# Designing a minibinder against a Halobacteriales antioxidant-domain protein

The target is the alkyl hydroperoxide reductase subunit C/thiol specific antioxidant domain-containing protein from Halobacteriales.

Target sequence: MSDGMQWIVRFELPNGGPGPETVASDDLAAEYDAIAVLLFRDHYCQVSRDRAAAYSDAVDAFLDEGIALVAGLPDSEDRADYWRERYDLDFPVLADAADATPDTEETAAGPGASAPAAMADGTPRFDAFADVELGVDSLPAVGVLDTSSKFPRLVHAEGGDTIQDCPSPEGALDAATDAVE

Starting binder: SRRRQRELRGQIEAVAPHSEDAREDAAFLKGDIARNGPEPIERMLAAAPEQYSPDKQELARLSIELYRAQQ

The two are predicted to dock like this:
Amino acid sequence: MSDGMQWIVRFELPNGGPGPETVASDDLAAEYDAIAVLLFRDHYCQVSRDRAAAYSDAVDAFLDEGIALVAGLPDSEDRADYWRERYDLDFPVLADAADATPDTEETAAGPGASAPAAMADGTPRFDAFADVELGVDSLPAVGVLDTSSKFPRLVHAEGGDTIQDCPSPEGALDAATDAVE
Amino acid sequence: SRRRQRELRGQIEAVAPHSEDAREDAAFLKGDIARNGPEPIERMLAAAPEQYSPDKQELARLSIELYRAQQ
């Protein structure tokens, strides 16, 4: 499926750390023209942690362009809280694990490293953000949701390349402004 | 053995006290390896080693060795 399909990415997810308990795409769409979603690979990923810090330093630049910045962690709300507090992040970190951790469950798979529940059968690590994850080659990654017309439509996804992974905040911001024009 | 386990725990502590992150990482690894065995972590690191710093790779190696010494 390609050109004629819209990937609508709606979410209402727990937010780690201070701020509202839940962040909903409908609320962000009412206030912003776009949502940039920074998807982390896993709790152990150093590149994801480095990107979180870089994007936190750049959050005002996104807001100045009418772009909300949020992050997704494919893990628990407690771990999302760790990220927000430990790294003093200026944007929400939303817990969005594709749930695969009952007491007796088999480990589910998703893209990226061999984290528990990952890759073994191609199942995404994210639930609400699964379509963003499926649109990139690797995590961490950035998706851009166009909210100028009310429904959050995935218009750009970037992650994984031959040298480095997730784009810089400057690159993501440029891509976001281009994609929603 | 218990001697080997003590040696590994000492090496983990040498890596872990570098930062609060290192202590959190050690706790994450211990819990995850205990629940799922070491193979998912091994595959995680092998699939994308550039996503994890040298210290994180060493911590994971030591944590896996500790688990195996306990078996």

All structures and binding outcomes here are computed predictions, not laboratory measurements.

## Round 1

Q: Binder Phe28 rests against target His43, Tyr44 and Arg79, while binder Gln5 and Arg43 make no lasting target contact. What do p.Gln5Glu, p.Phe28Asp and p.Arg43Ala do together?

A: The design ranks higher and becomes the reference, the design that later changes build on. The pose shifts, and Asp28 hydrogen-bonds to target His43 and, through backbone, Tyr44. Binder Leu29 and Asp32 gain hydrogen bonds to that tyrosine, and Asp32 a salt bridge to target Arg79. A small acid probably suits this arginine-flanked patch, though no single change can be credited.

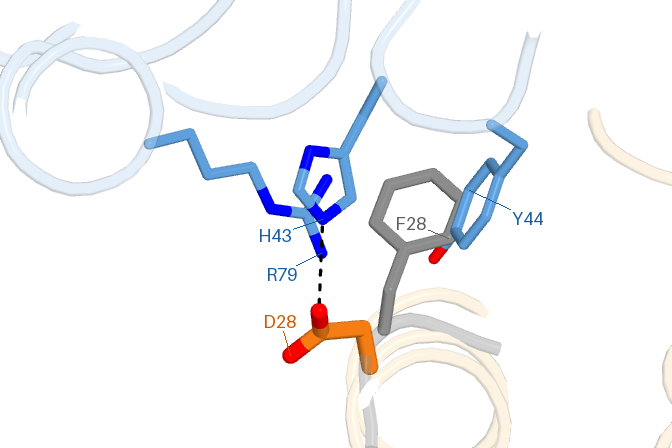
p.Phe28Asp, with the old side chain gray, the new one orange, and target His43, Tyr44 and Arg79 blue. The close-ups each come from a single predicted structure, whose polar contacts are dashed; a bond that most other predictions lack is treated as absent in the text.

## Round 2

Q: Binder Asp25 and Leu29 lie against target Tyr44, with Asp25 also pairing with target Arg49. Binder Ala48 grazes target Arg41. How do p.Asp25Ser, p.Leu29Met and p.Ala48Tyr fare?

A: Predicted binding is much weaker. Ser25 and Met29 still touch target Tyr44, and Tyr48 leans on target Arg41, but position 25 loses its salt bridge. Binder Asp21 also loses its bonds to target Arg86 and Tyr87. The lost charge pairing may outweigh the added packing.

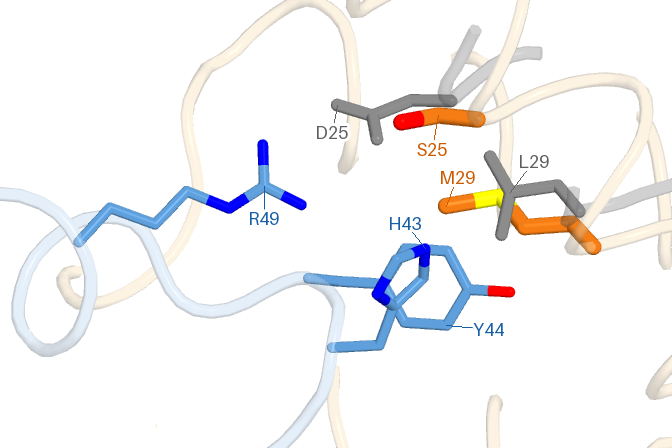
p.Asp25Ser and p.Leu29Met with target His43, Tyr44 and Arg49.

## Round 3

Q: Binder Asp28 hydrogen-bonds to target His43 and Tyr44. What happens when p.Asp28Arg reverses its charge?

A: The variant ranks far lower, and the model cannot place it reliably. A long, positive side chain may be crowded here and repelled by target Arg49 and Arg79.

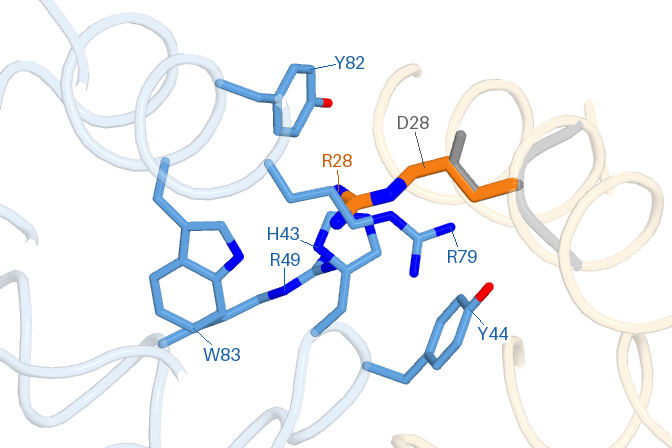
p.Asp28Arg laid onto the earlier pose, with target residues including His43, Tyr44, Arg49 and Arg79.

## Round 4

Q: Glu50, in a binder loop, just brushes target Val47. What does p.Glu50Ser do?

A: By the model, binding is far less likely. The pose moves, leaving Ser50 in faint contact with target Asp161. Such marginal contacts do not explain the drop.

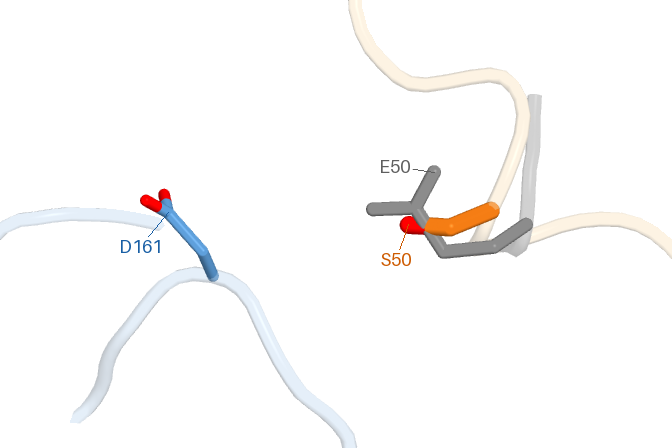
p.Glu50Ser with target Asp161.

## Round 5

Q: Binder Arg35 sits near another positive charge, target Arg79. What follows from p.Arg35Met?

A: Predicted binding is about the same, so the reference stays. Met35 has no persistent target partner, and the repulsion it removes was probably minor.

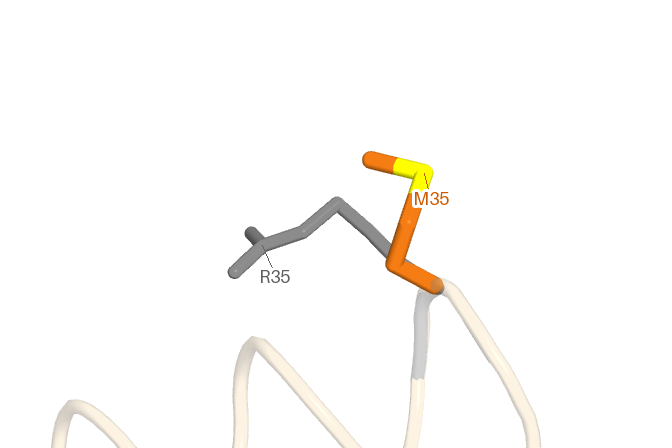
p.Arg35Met, with the old binder laid onto the new pose and no target residue close enough to draw.

## Round 6

Q: Glu24, on the binder's second helix, lies against target Tyr82. What comes of shortening it with p.Glu24Asp?

A: Predicted binding is stronger, and this becomes the reference. Asp24 keeps the packing and adds a hydrogen bond to target Tyr82, while binder Tyr52 gains one to target Arg41. The shorter side chain seems to hold the same acidic group in a better position for the target's tyrosine hydroxyl.

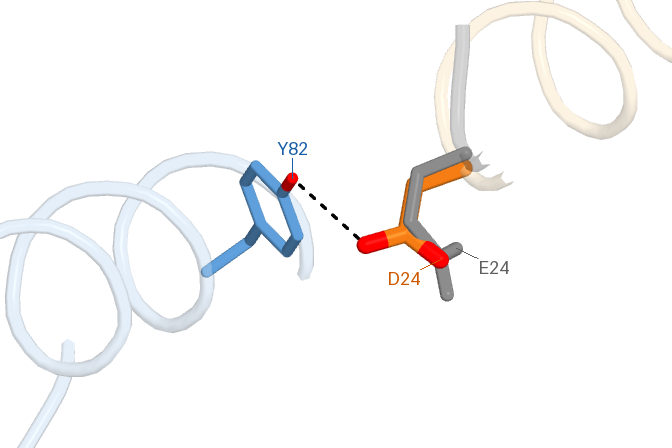
p.Glu24Asp with target Tyr82.

## Round 7

Q: Binder Asn36 has no regular target contact in the reference. Does p.Asn36Leu matter?

A: The ranking is essentially level, and the change is not kept. Leu36 finds no partner either, which may be why. Binder Asp21 loses a salt bridge to target Arg49, and binder Asp25 its packing against target Tyr44, at no evident cost.

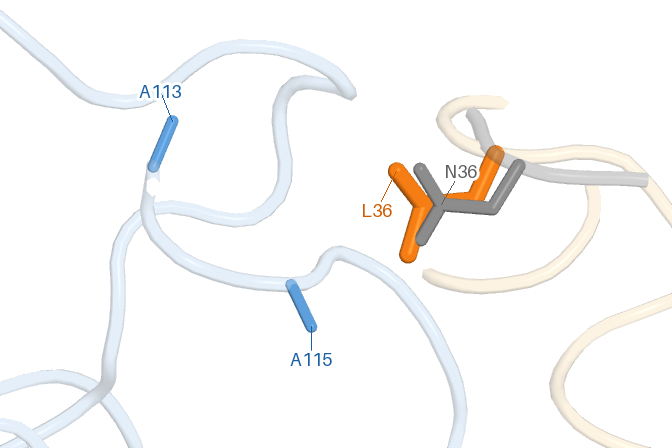
p.Asn36Leu with target Ala113 and Ala115.

## Round 8

Q: Binder Asp25 pairs with target Arg49, and binder Tyr52 hydrogen-bonds to target Arg41 and Asp42. Binder Lys56 bonds to target Tyr44 and Gln46. What about p.Asp25Asn, p.Tyr52Phe and p.Lys56Arg?

A: This design is much less likely to bind, by the model, and has no dependable pose. Asn25 lacks the charge, Phe52 lacks the hydroxyl, and Arg56 is a bulkier cation at a position near target Arg49. Any of these could contribute.

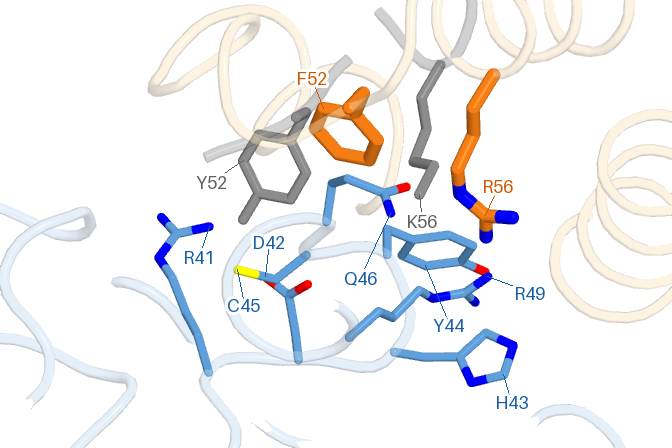
p.Tyr52Phe and p.Lys56Arg with target Arg41 through Gln46 and Arg49.

## Round 9

Q: Binder Glu50 still only skims target Val47. How does p.Glu50Ser fare now that the binder carries Asp24?

A: It again ranks far lower, this time without a trustworthy pose. The glutamate may support the loop's shape or the binder's overall charge, but its contacts give no answer.

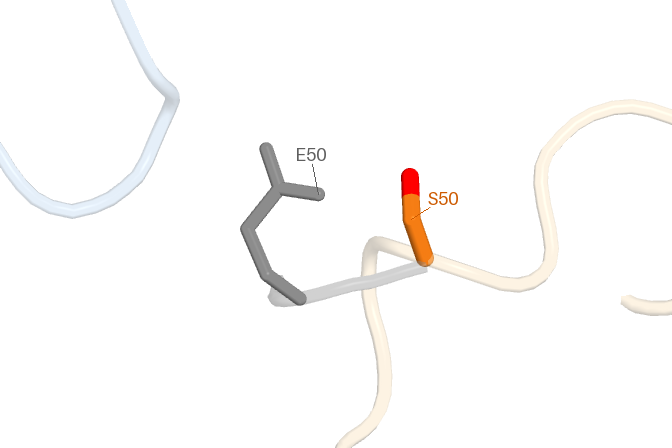
p.Glu50Ser, with no target residue near enough to show.

## Round 10

Q: Binder Leu29 and Asp32 hold target Tyr44, and Asp32 pairs with target Arg79. Binder Tyr52 meets target Arg41, Asp42, Tyr44 and Cys45. What do p.Leu29Val, p.Asp32Pro and p.Tyr52Arg bring?

A: Predicted binding weakens sharply, and the binder's placement is uncertain. Proline removes the acid and may kink the helix, valine favors helices less than leucine, and arginine replaces a well-connected ring. Their effects cannot be separated.

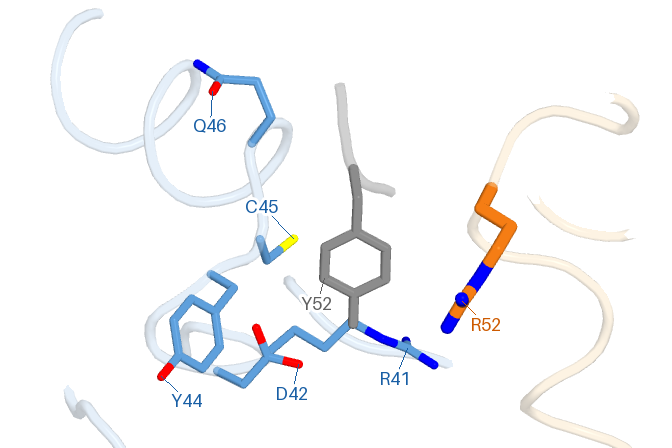
p.Tyr52Arg laid onto the earlier pose, with target Arg41, Asp42, Tyr44, Cys45 and Gln46.

## Round 11

Q: Binder Gln51 nestles against target Arg41, Cys45 and Val47, bonding backbone to backbone with target Gln46 and Val47. What is the effect of p.Gln51Phe?

A: It ranks far below the reference, with no convincing pose. A rigid ring may not fit where glutamine does, pushing the paired backbones apart.

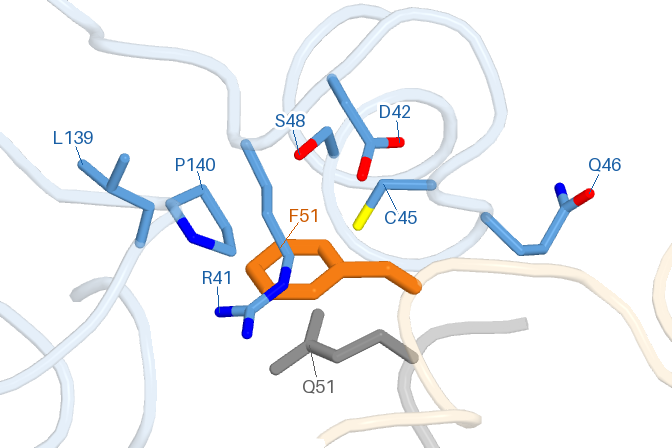
p.Gln51Phe laid onto the earlier pose, with target residues including Arg41, Cys45, Gln46 and Leu139.

## Round 12

Q: Pro17, in the binder's first helix, does not consistently touch the target. What does p.Pro17Ala do?

A: The design is more likely to bind, by the model, and becomes the reference. Ala17 makes no lasting contact either, so the effect seems indirect, perhaps because alanine suits a helix better.

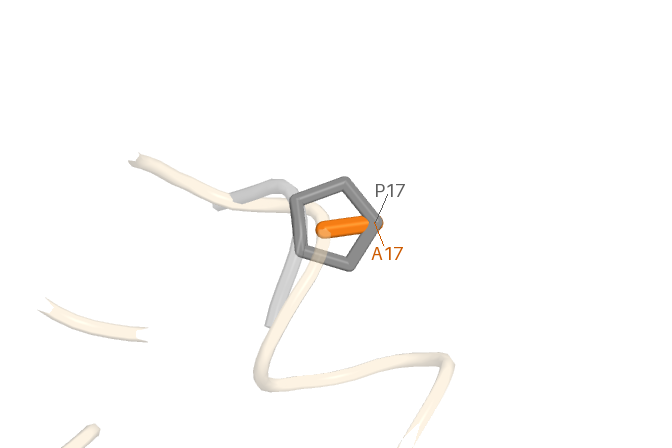
p.Pro17Ala, with no target residue within drawing range.

## Round 13

Q: Binder Met44 rests on target Tyr44, while binder Ala17 and Glu39 lack stable target contacts. How do p.Ala17Lys, p.Glu39Thr and p.Met44Ile turn out?

A: Predicted binding is far weaker, and no reliable complex emerges. Branched isoleucine may fit the tyrosine less well than flexible methionine. The other changes make the binder more positive, which could also matter at an arginine-rich site.

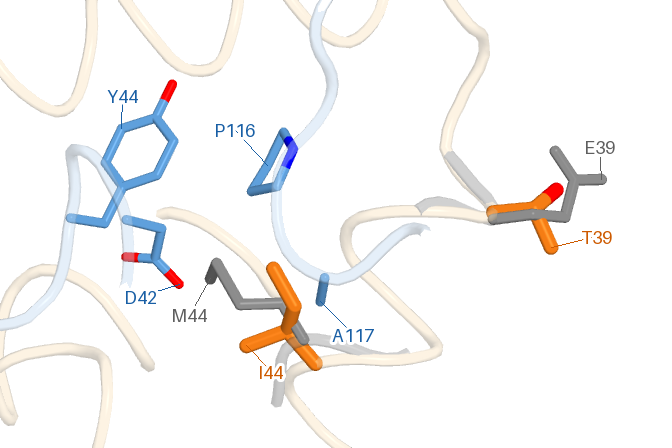
p.Met44Ile and p.Glu39Thr laid onto the earlier pose, with target Asp42, Tyr44, Pro116 and Ala117.

## Round 14

Q: Binder Ser53 lightly touches target Gln46. What happens when p.Ser53Thr adds a methyl group?

A: The variant ranks much lower and cannot be placed with confidence. That light contact does not account for it, although branching might distort the loop carrying binder Gln51 and Tyr52.

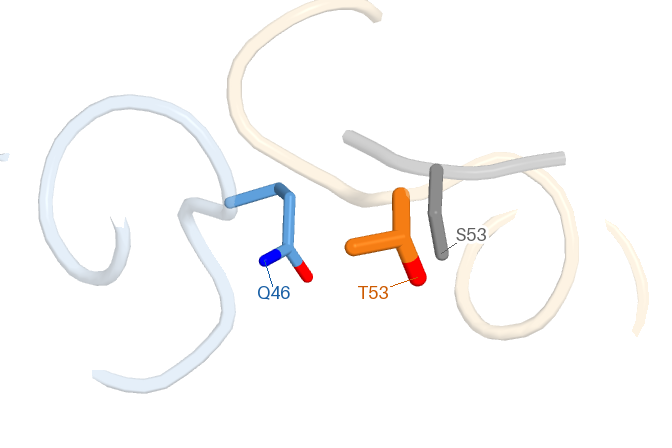
p.Ser53Thr laid onto the earlier pose, with target Gln46.

## Round 15

Q: Binder Asp28 sits against target His43, Tyr44 and Arg79, hydrogen-bonding to the histidine. How does p.Asp28Leu compare?

A: Predicted binding is weaker. Leu28 keeps the packing against target His43 and Tyr44 and the backbone bond to the latter, but loses the histidine hydrogen bond and the arginine contact. The position appears to prefer an acid, tolerating neutral leucine better than positive arginine.

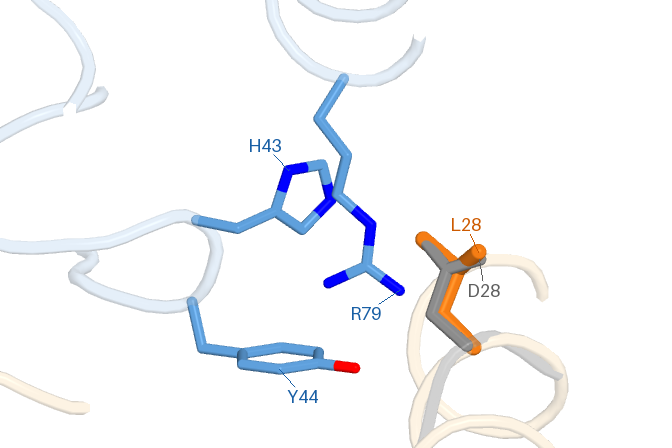
p.Asp28Leu with target His43, Tyr44 and Arg79.

## Round 16

Q: Ala43, on the binder's third helix, has no lasting target partner. What results from p.Ala43Ile?

A: By the model, binding becomes far less likely, with no clear pose. Contacts offer no explanation, though a bulky, branched residue might disturb the helix beside binder Met44.

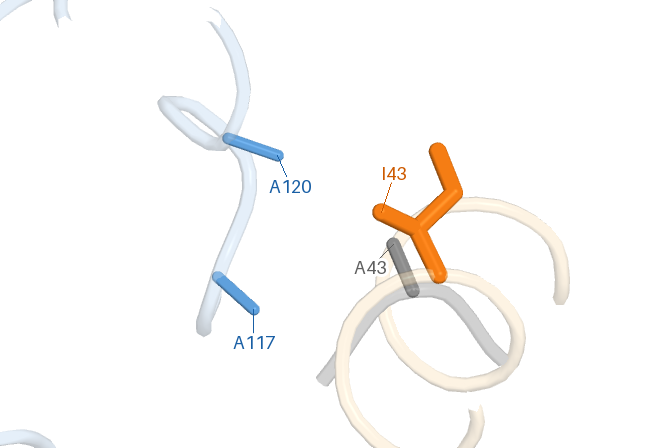
p.Ala43Ile laid onto the earlier pose, with target Ala117 and Ala120.

## The final design and what the target wants

The best design comes from round 12 and carries p.Gln5Glu, p.Pro17Ala, p.Glu24Asp, p.Phe28Asp and p.Arg43Ala. It ranks far above the start, with a confidently predicted interface.

Final binder: SRRRERELRGQIEAVAAHSEDARDDAADLKGDIARNGPEPIEAMLAAAPEQYSPDKQELARLSIELYRAQQ

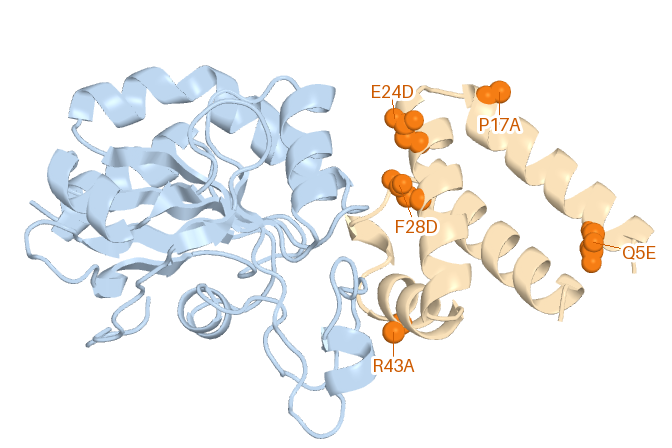
The final complex, with the target pale blue, the binder pale orange and side chains that differ from the start as orange spheres.

The predictions favor an acidic face on the binder's second helix. Binder Glu20, Asp21, Asp25 and Asp32 form salt bridges with a patch made of target Arg49, Arg79 and Arg86. Aspartate is preferred over glutamate at binder position 24, facing target Tyr82, and over leucine or arginine at 28, facing target His43.

Target Tyr44 is the hub, surrounded by binder Asp25, Asp28, Leu29, Asp32, Met44, Tyr52 and Lys56, which combine packing with hydrogen bonds. In the binder's loop, the predictions favor glutamine at 51, where the backbones pair, and probably tyrosine at 52 for its ring and hydroxyl, though it is never changed alone.

Positions with little contact matter too: the model prefers binder Ala17, Ala43, Glu50 and Ser53 to the single substitutions compared with them. It disfavors positive charge at 28, an aromatic ring at 51, and branching at 43 or 53. Combinations that remove the acid at 25 or 32 also rank far lower.